The target is a putative WD-40 repeat protein from Streptomyces, and the sequence used may be just one domain of it. The binder, a nanobody, sits at a mostly helical site with a short stretch of loop at its edge. No experiments stand behind what follows: all structures and binding outcomes are computed predictions.

Target sequence: MGRQERPLDPGAGPEQRFAFALRKLRSEAGGPTYRAMAQRTPYTVSTLSRAAAGEQLPSLEVTLAYVAACGGDREEWERHWRQTSEEIALRAVEDDDAEPPYQGLARFEPGDHERFFGRDRE

Starting nanobody: QVQLVESGGSLVQPGGSLRLSCAASGRTLGIAAMGWFRQAPGKEREFVAAINLFDGSTNYADSAKGRFTLSRDNTKNTVYLQMNSLKPDDTAVYYCAASYLLFVTRRESWYDYWGQGTQVTVSS

This is the structural model for those sequences.
């Protein structure tokens, strides 16, 4: 019933490297299903599964929910997220096609921050 | 596939100094942290120090603070552990470890690659 996650290449870039780290955290937590994790977050199974798919950097909020569901340390993961986000942003300065972090669907409406809109004005 | 090769382990007298190095080769793109662990005979392997290769931040075990300095050469994927004021209790096999994670963590399970180790012996 559950899908096998596609293999990641942590050497392929910051998005896949970050997802690789999330999967490692989940594995160390005993490999909870995304269904079990979703019960402990405001996010859907789909949102949590996509956070670790390696396609886009999840938002900080989705990341911290994933981490909490797996018993990870909030401060370490926030720092890791910010460093990864900065790496992606540097790539975006060199490549105007870079995509913003994945926000995910929440059962409650979290606000988006101005960072997306600031790039268009420059 | 990343290979880690330690060097610099030797016999030294108490109070002496050693510099260990660890060179990473192979598919090193994406390695984000490197560190050192050690294992004394009859003991569990313990954390010594780690460095975040992105921002240079470090984490040292209490036993290493003030005596050991971890530094890096990002252009060659090499880290160095300068060990000063060595004591007999520092006698151990020292292992280099590398991780795709940006964490400078003490947790062994977060390191993806390990070297074969280099012996440091501090003998009076």
């Amino acid at each position: 019933m559950g899908r096998q996650e596609r293999p990641l290449d942590p050497g392929a870039g910051p998005e896949q490297r970050f997802a690789f780290a999330l999967r490692k955290l989940r594995s160390e937590a005993g490999g909870p299903t995304y269904r079990a994790m979703a019960q402990r977050t405001p996010y859907t199974v789909s949102t949590l599964s996509r956070a670790a798919a390696g396609e886009q950097l999840p938002s900080l909020e989705v990341t911290l929910a994933y981490v909490a569901a797996c018993g990870g340390d909030r401060e370490e993961w926030e720092r890791h997220w910010r460093q990864t986000s900065e790496e992606i942003a540097l790539r975006a300065v060199e490549d105007d096609d870079a995509e913003p972090p994945y926000q995910g669907l929440a059962r409650f409406e979290p606000g988006d921050h101005e960072r997306f809109f600031g790039r268009d004005r420059e | 596939q990343v290979q880690l090769v330690e060097s610099g382990g030797s016999l030294v007298q108490p109070g002496g100094s050693l510099r260990l190095s660890c060179a990473a080769s192979g598919r090193t793109l994406g390695i984000a942290a490197m560190g050192w662990f050690r294992q004394a005979p009859g003991k569990e392997r313990e954390f010594v120090a780690a460095i975040n290769l992105f921002d240079g931040s470090t984490n040292y075990a209490d036993s290493a603070k003030g005596r050991f300095t971890l530094s890096r050469d990002n252009t060659k994927n090499t880290v160095y552990l300068q060990m000063n004021s060595l004591k007999p209790d520092d006698t151990a096999v020292y292992y280099c470890a590398a991780s795709y994670l940006l964490f400078v963590t003490r947790r062994e399970s977060w390191y993806d690659y390990w070297g074969q180790g280099t012996q440091v012996t501090v003998s009076s």

Residues are numbered sequentially along each chain, not by an antibody scheme. At the start, the nanobody's CDR3 loop lies across target residues P10, F20, A21, K24, L25, E28, E76, W77, H80 and Q83. CDR2 meets the target's Q83 and E87, and CDR1 reaches its D9. Each trial edits the parent sequence, the best nanobody so far, and is compared with it.

## Trial 1

What does R27→L/W110→N/Y111→V do? The variant scores below the parent sequence. In CDR1, R27 forms a salt bridge with target D9. In CDR3, W110 lies against the target's L25, E28 and W77 and hydrogen-bonds to K24 and E28, while Y111 only grazes K24. The variant cannot be placed reliably, and either the lost charge or the lost indole ring could be responsible.

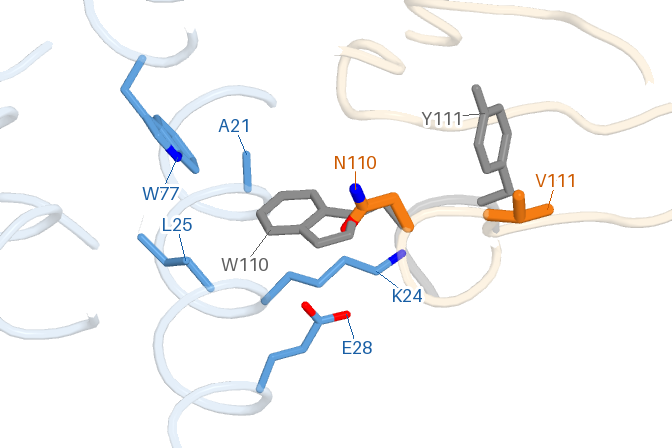
W110→N/Y111→V laid onto the parent's pose near target K24, L25, E28 and W77, with old side chains gray, new ones orange and target residues blue. Throughout, dashed lines are the polar contacts of just the one model drawn; the text goes by what most predictions agree on, which may be fewer bonds.

## Trial 2

How does D55→S/L101→M fare? By the model, it is less likely to bind. CDR2's D55 hydrogen-bonds to target Q83, and CDR3's L101 rests on target A21. Serine has less reach and methionine is more flexible, but without a dependable pose, neither explanation can be checked.

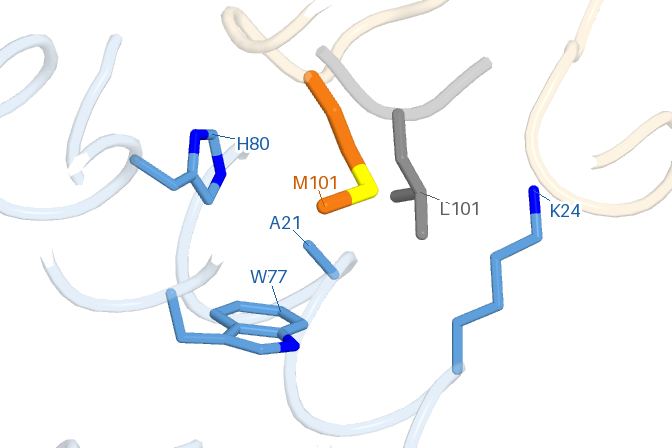
L101→M beside target A21, K24, W77 and H80.

## Trial 3

What happens with L101→F/L102→Y/R107→K, all in CDR3? The variant scores above the parent sequence and replaces it. Where L101 touched target A21, F101 also covers R17 and F20. Y102 keeps leucine's contacts with target H80 and Q83, and its hydroxyl allows a hydrogen bond to E87. K107 only brushes target E28, R107's salt-bridge partner.

As the nanobody repositions, its F54 meets target E86 and its W110 settles against K24, while its D112 loses a salt bridge to K24. The broader aromatic surfaces plausibly outweigh the lost charge pairs, though no single edit can take the credit.

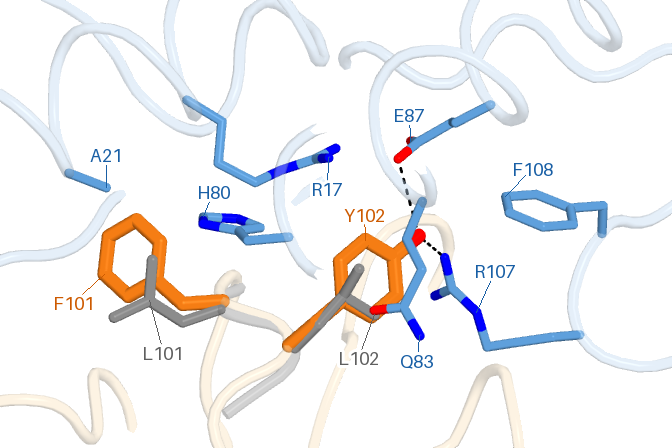
L101→F/L102→Y near target R17, A21, H80, Q83 and E87, with the old binder laid onto the new pose.

## Trial 4

And Y100→N/F103→K? This pair scores far below the parent sequence. The nanobody's Y100 leans on target P10 and R17, and its F103 nestles against E76, W77 and H80. The new contacts are too uncertain to read. Lysine might seem a partner for E76, but it probably replaces a flat ring poorly beside tryptophan and histidine. Asparagine may also contribute.

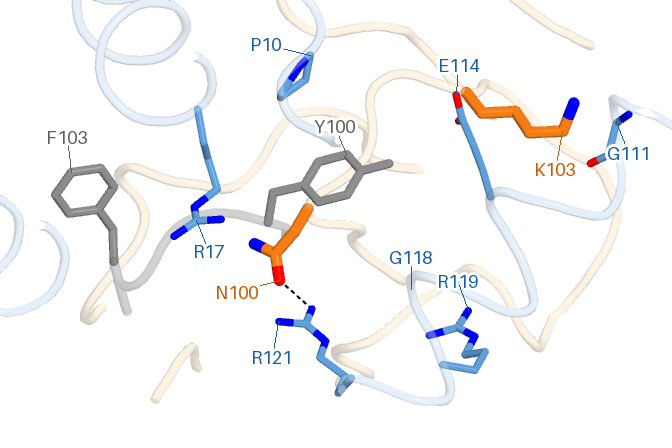
Y100→N/F103→K, with target residues including P10 and R17.

## Trial 5

Where does S109→R/W110→L lead? The model finds it far less likely to bind and settles on no pose. The nanobody's S109 hydrogen-bonds to target E28 and, through the backbone, to K24. W110 spans target A21, K24, L25, E28 and W77. Leucine offers less surface and no side-chain donor for E28, and arginine may crowd the space serine occupies.

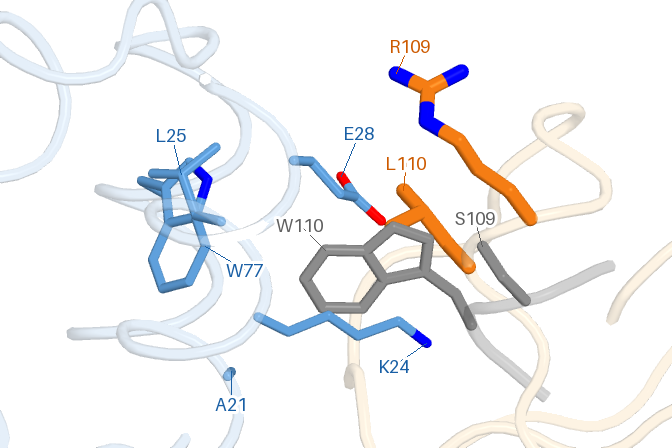
S109→R/W110→L beside target A21, K24, L25, E28 and W77.

## Trial 6

What comes of Y102→R/F103→L/S109→D? The score falls far below that of the parent sequence. The edits remove both rings that meet target H80, along with the tyrosine hydroxyl that can bond to E87. They also put a negative charge where serine bonds to the acidic target residue E28. Any of these could explain why no convincing pose emerges.

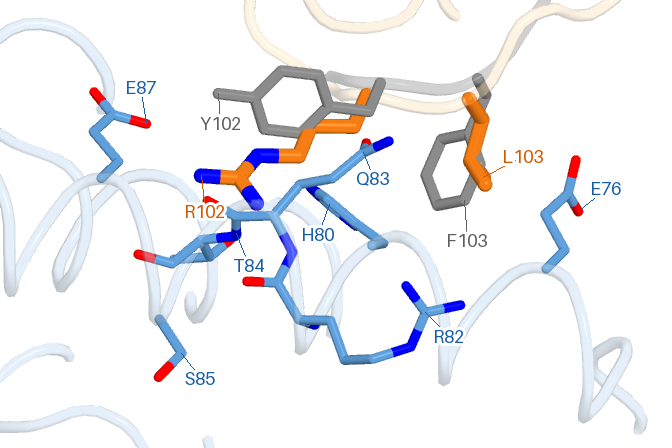
Y102→R/F103→L laid onto the parent's pose near target E76, H80, Q83 and E87.

## Trial 7

What does Y100→D do alone? It scores about level with the parent sequence, which is kept. Tyrosine's contacts with target P10 and R17 shrink to a faint touch on R17, and the nanobody moves. This ring therefore seems dispensable, which points suspicion toward F103→K in trial 4, although asparagine itself is never tested alone.

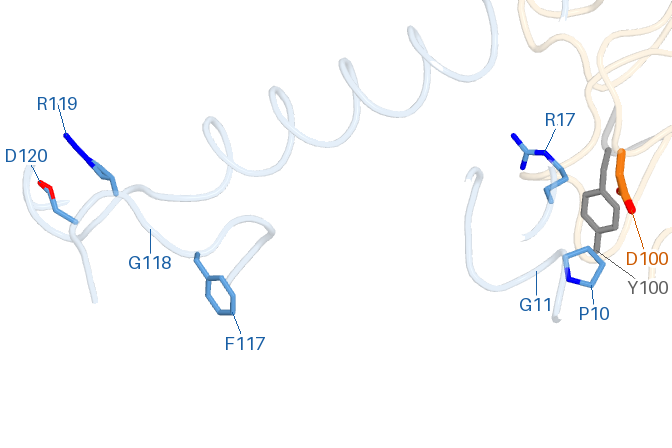
Y100→D near target P10, G11 and R17.

## Trial 8

How does L53→F/F54→P/Y113→R compare? It is less likely to bind, by the model. Nanobody positions 53 and 113 make no lasting contact before or after. F54 lies against target Q83 and E86, whereas proline just skims Q83. The binding position changes and Y102 gains contact with target R17. Proline may distort CDR2, but the other edits could act indirectly.

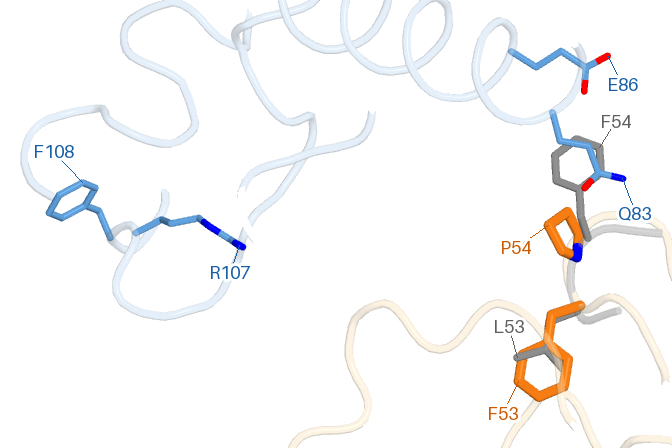
L53→F/F54→P near target Q83 and E86.

## Trial 9

What about F101→V/Y102→I/F103→Y? The variant scores below the parent sequence, and its placement is uncertain. Valine and isoleucine are short, branched replacements for rings that reach target R17, F20 and A21 on one side and H80, Q83 and E87 on the other. Reduced coverage is a likely cost, while the added hydroxyl at 103 cannot be judged separately.

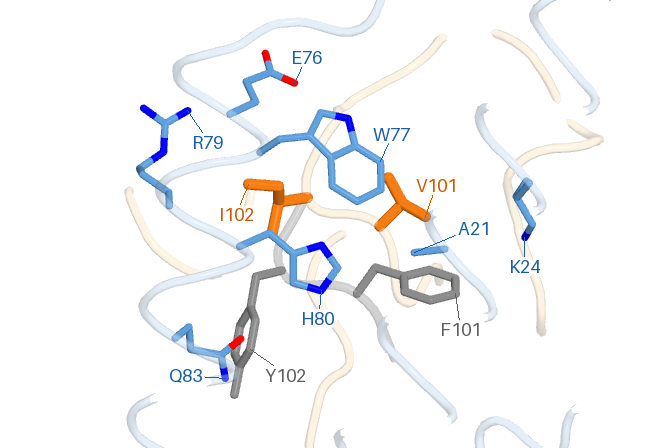
F101→V/Y102→I near target A21, W77, H80 and Q83.

## Trial 10

What is the effect of W110→H by itself? Predicted binding becomes far less likely, with no trustworthy pose. Histidine is aromatic and can donate a hydrogen bond, as tryptophan does to target E28. However, it is smaller and more polar, so it probably cannot fill the surface around target A21, K24, L25 and W77.

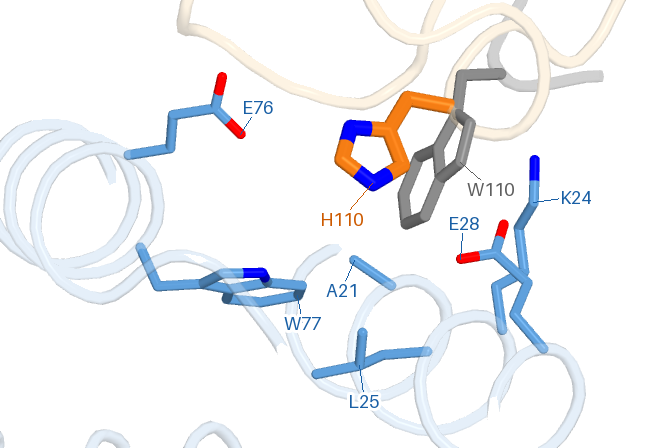
W110→H among target A21, K24, L25, E28 and W77.

## Trial 11

How does G30→E/L53→P turn out? The score is essentially unchanged, and the parent sequence stays. In CDR1, a glancing contact between G30 and target R17 gives way to an equally light one between E30 and target G11. The nanobody shifts, but the glutamate finds no salt bridge, and position 53 still has no stable hold on the target.

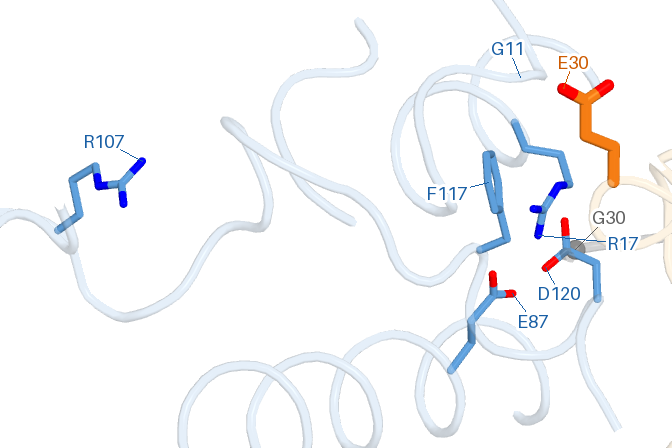
G30→E near target G11 and R17.

## Trial 12

What follows from L29→M/F54→N/F101→L? The variant scores below the parent sequence and lacks a reliable pose. The nanobody's L29 has no regular target contact, and F54 meets target Q83 and E86. Returning to leucine at 101 probably gives up the wider coverage of target R17, F20 and A21 seen in trial 3, though the other edits may matter too.

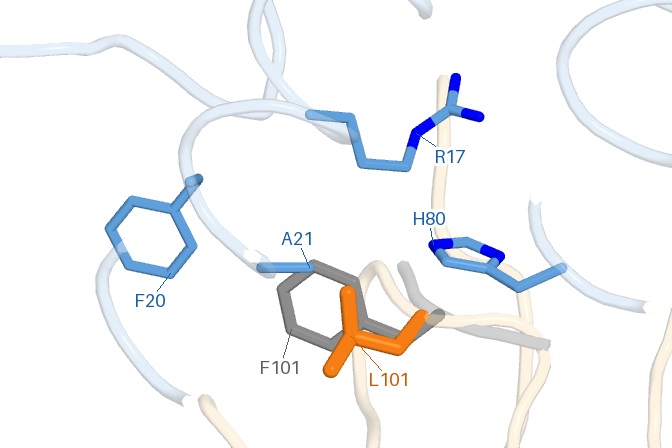
F101→L beside target R17, F20, A21 and H80.

## Trial 13

What does G30→Q change? The variant is more likely to bind, by the model, and becomes the parent sequence. Glycine hardly reaches target R17, whereas glutamine rests against G11 as the nanobody adjusts its position. A neutral amide may suit this loop better than the similarly sized glutamate, although that trial also changed position 53.

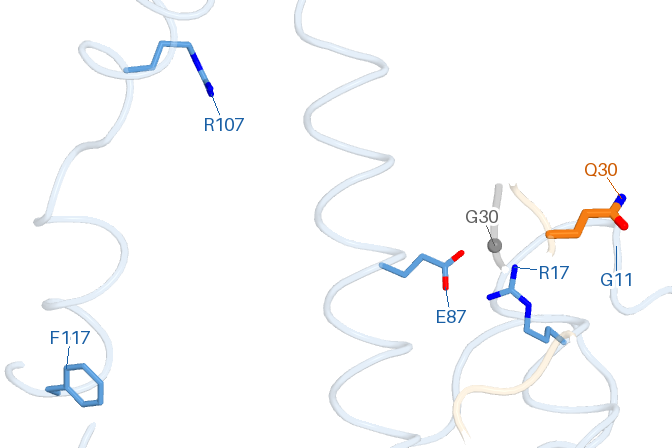
G30→Q near target G11 and R17.

## Trial 14

And Y102→K on its own? It scores far below the parent sequence, and the model cannot place it with confidence. Tyrosine lies along target H80 and Q83 while hydrogen-bonding to E87. Lysine could in principle pair with E87, but a flexible, charged chain seems a poor substitute for that packing. The arginine variant in trial 6 fits the same reading.

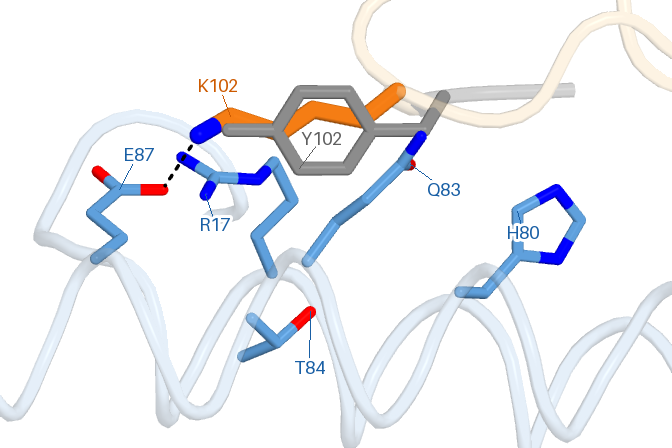
Y102→K near target H80, Q83, T84 and E87.

## Trial 15

What does F54→S/Y100→H bring? It scores far above the parent sequence and takes its place. S54 keeps contact with target Q83 but gives up E86. H100 still sits against target P10 and R17, without the backbone hydrogen bond to R17 that Y100 makes in the parent. These contacts do not explain the gain. Smaller side chains may let the loops settle better, but either edit or both could be responsible.

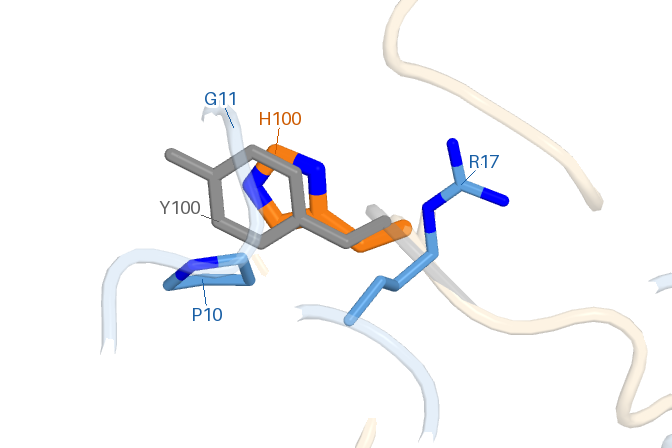
Y100→H beside target P10, G11 and R17.

## Trial 16

How does G56→V/W110→Q do? By the model, binding is far less likely, and no clear pose remains. CDR2's G56 has no consistent target contact, though valine could strain the loop. W110 now lies against target A21, K24 and E28 and hydrogen-bonds to E28. Glutamine could supply such a bond, but not the broad ring surface.

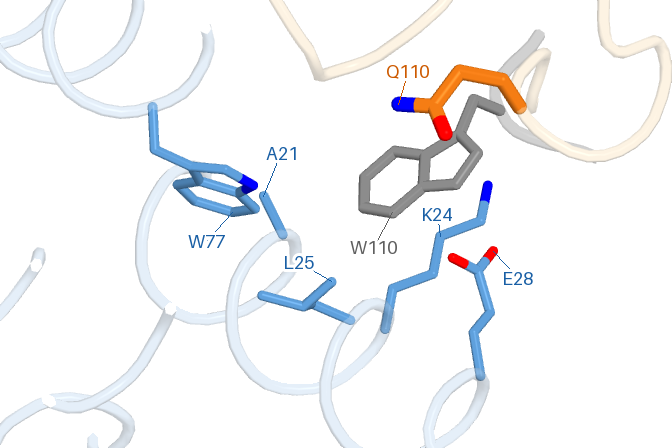
W110→Q among target A21, K24, L25, E28 and W77.

## Trial 17

What happens with W110→Q/D112→V? This variant lands far below the parent sequence in score, again without a dependable pose. The nanobody's D112 no longer holds on to the target, so losing W110's contacts with target A21, K24 and E28 is the likelier cause. That agrees with the other replacements at 110.

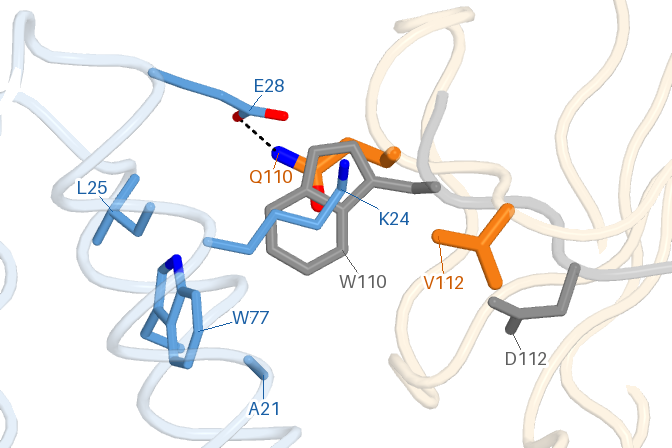
W110→Q/D112→V near target A21, K24, L25, E28 and W77.

## The resulting design

The best design comes from trial 15 and carries G30→Q/F54→S/Y100→H/L101→F/L102→Y/R107→K. It scores far above the starting nanobody, and its predicted interface is of moderate confidence.

Final nanobody: QVQLVESGGSLVQPGGSLRLSCAASGRTLQIAAMGWFRQAPGKEREFVAAINLSDGSTNYADSAKGRFTLSRDNTKNTVYLQMNSLKPDDTAVYYCAASHFYFVTRKESWYDYWGQGTQVTVSS

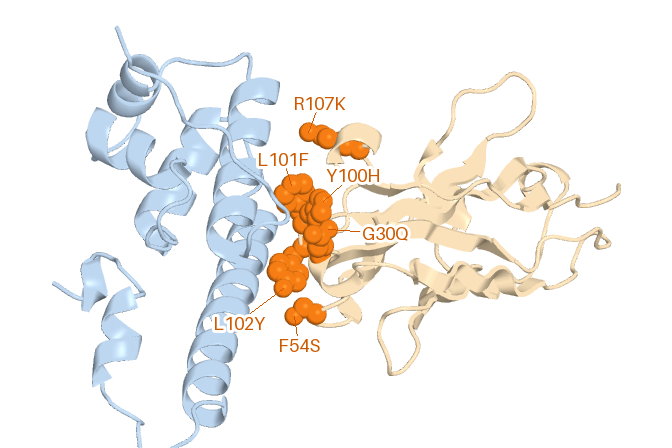
The final complex, with the target pale blue, the binder pale orange and side chains that differ from the start as orange spheres.

## What this target wants

The predictions favor an aromatic CDR3 spread across the target's helices. The firmest evidence is for the binder's W110, covering target A21, K24 and E28, and its Y102, lying along H80 and Q83. Each combines a broad ring with a hydrogen bond to a target glutamate, E28 and E87 respectively. Phenylalanine is favored at binder position 101, over target R17, F20 and A21, and at 103, against E76, W77 and H80, though both are tested only alongside other edits.

Polar side chains surround this core. The binder's S109 hydrogen-bonds to target K24 and E28, and its K107 forms a salt bridge with E28 in the final model. In CDR2, N52 and D55 hydrogen-bond to target Q83, with S54 resting against it. Near the target's loop, the predictions favor glutamine at binder position 30 and, in combination with S54, histidine at 100.

The edits to avoid, by the model, are smaller side chains at 110, shorter aliphatic ones at 101, and positive charges in place of the rings at 102 and 103, even with a target glutamate nearby.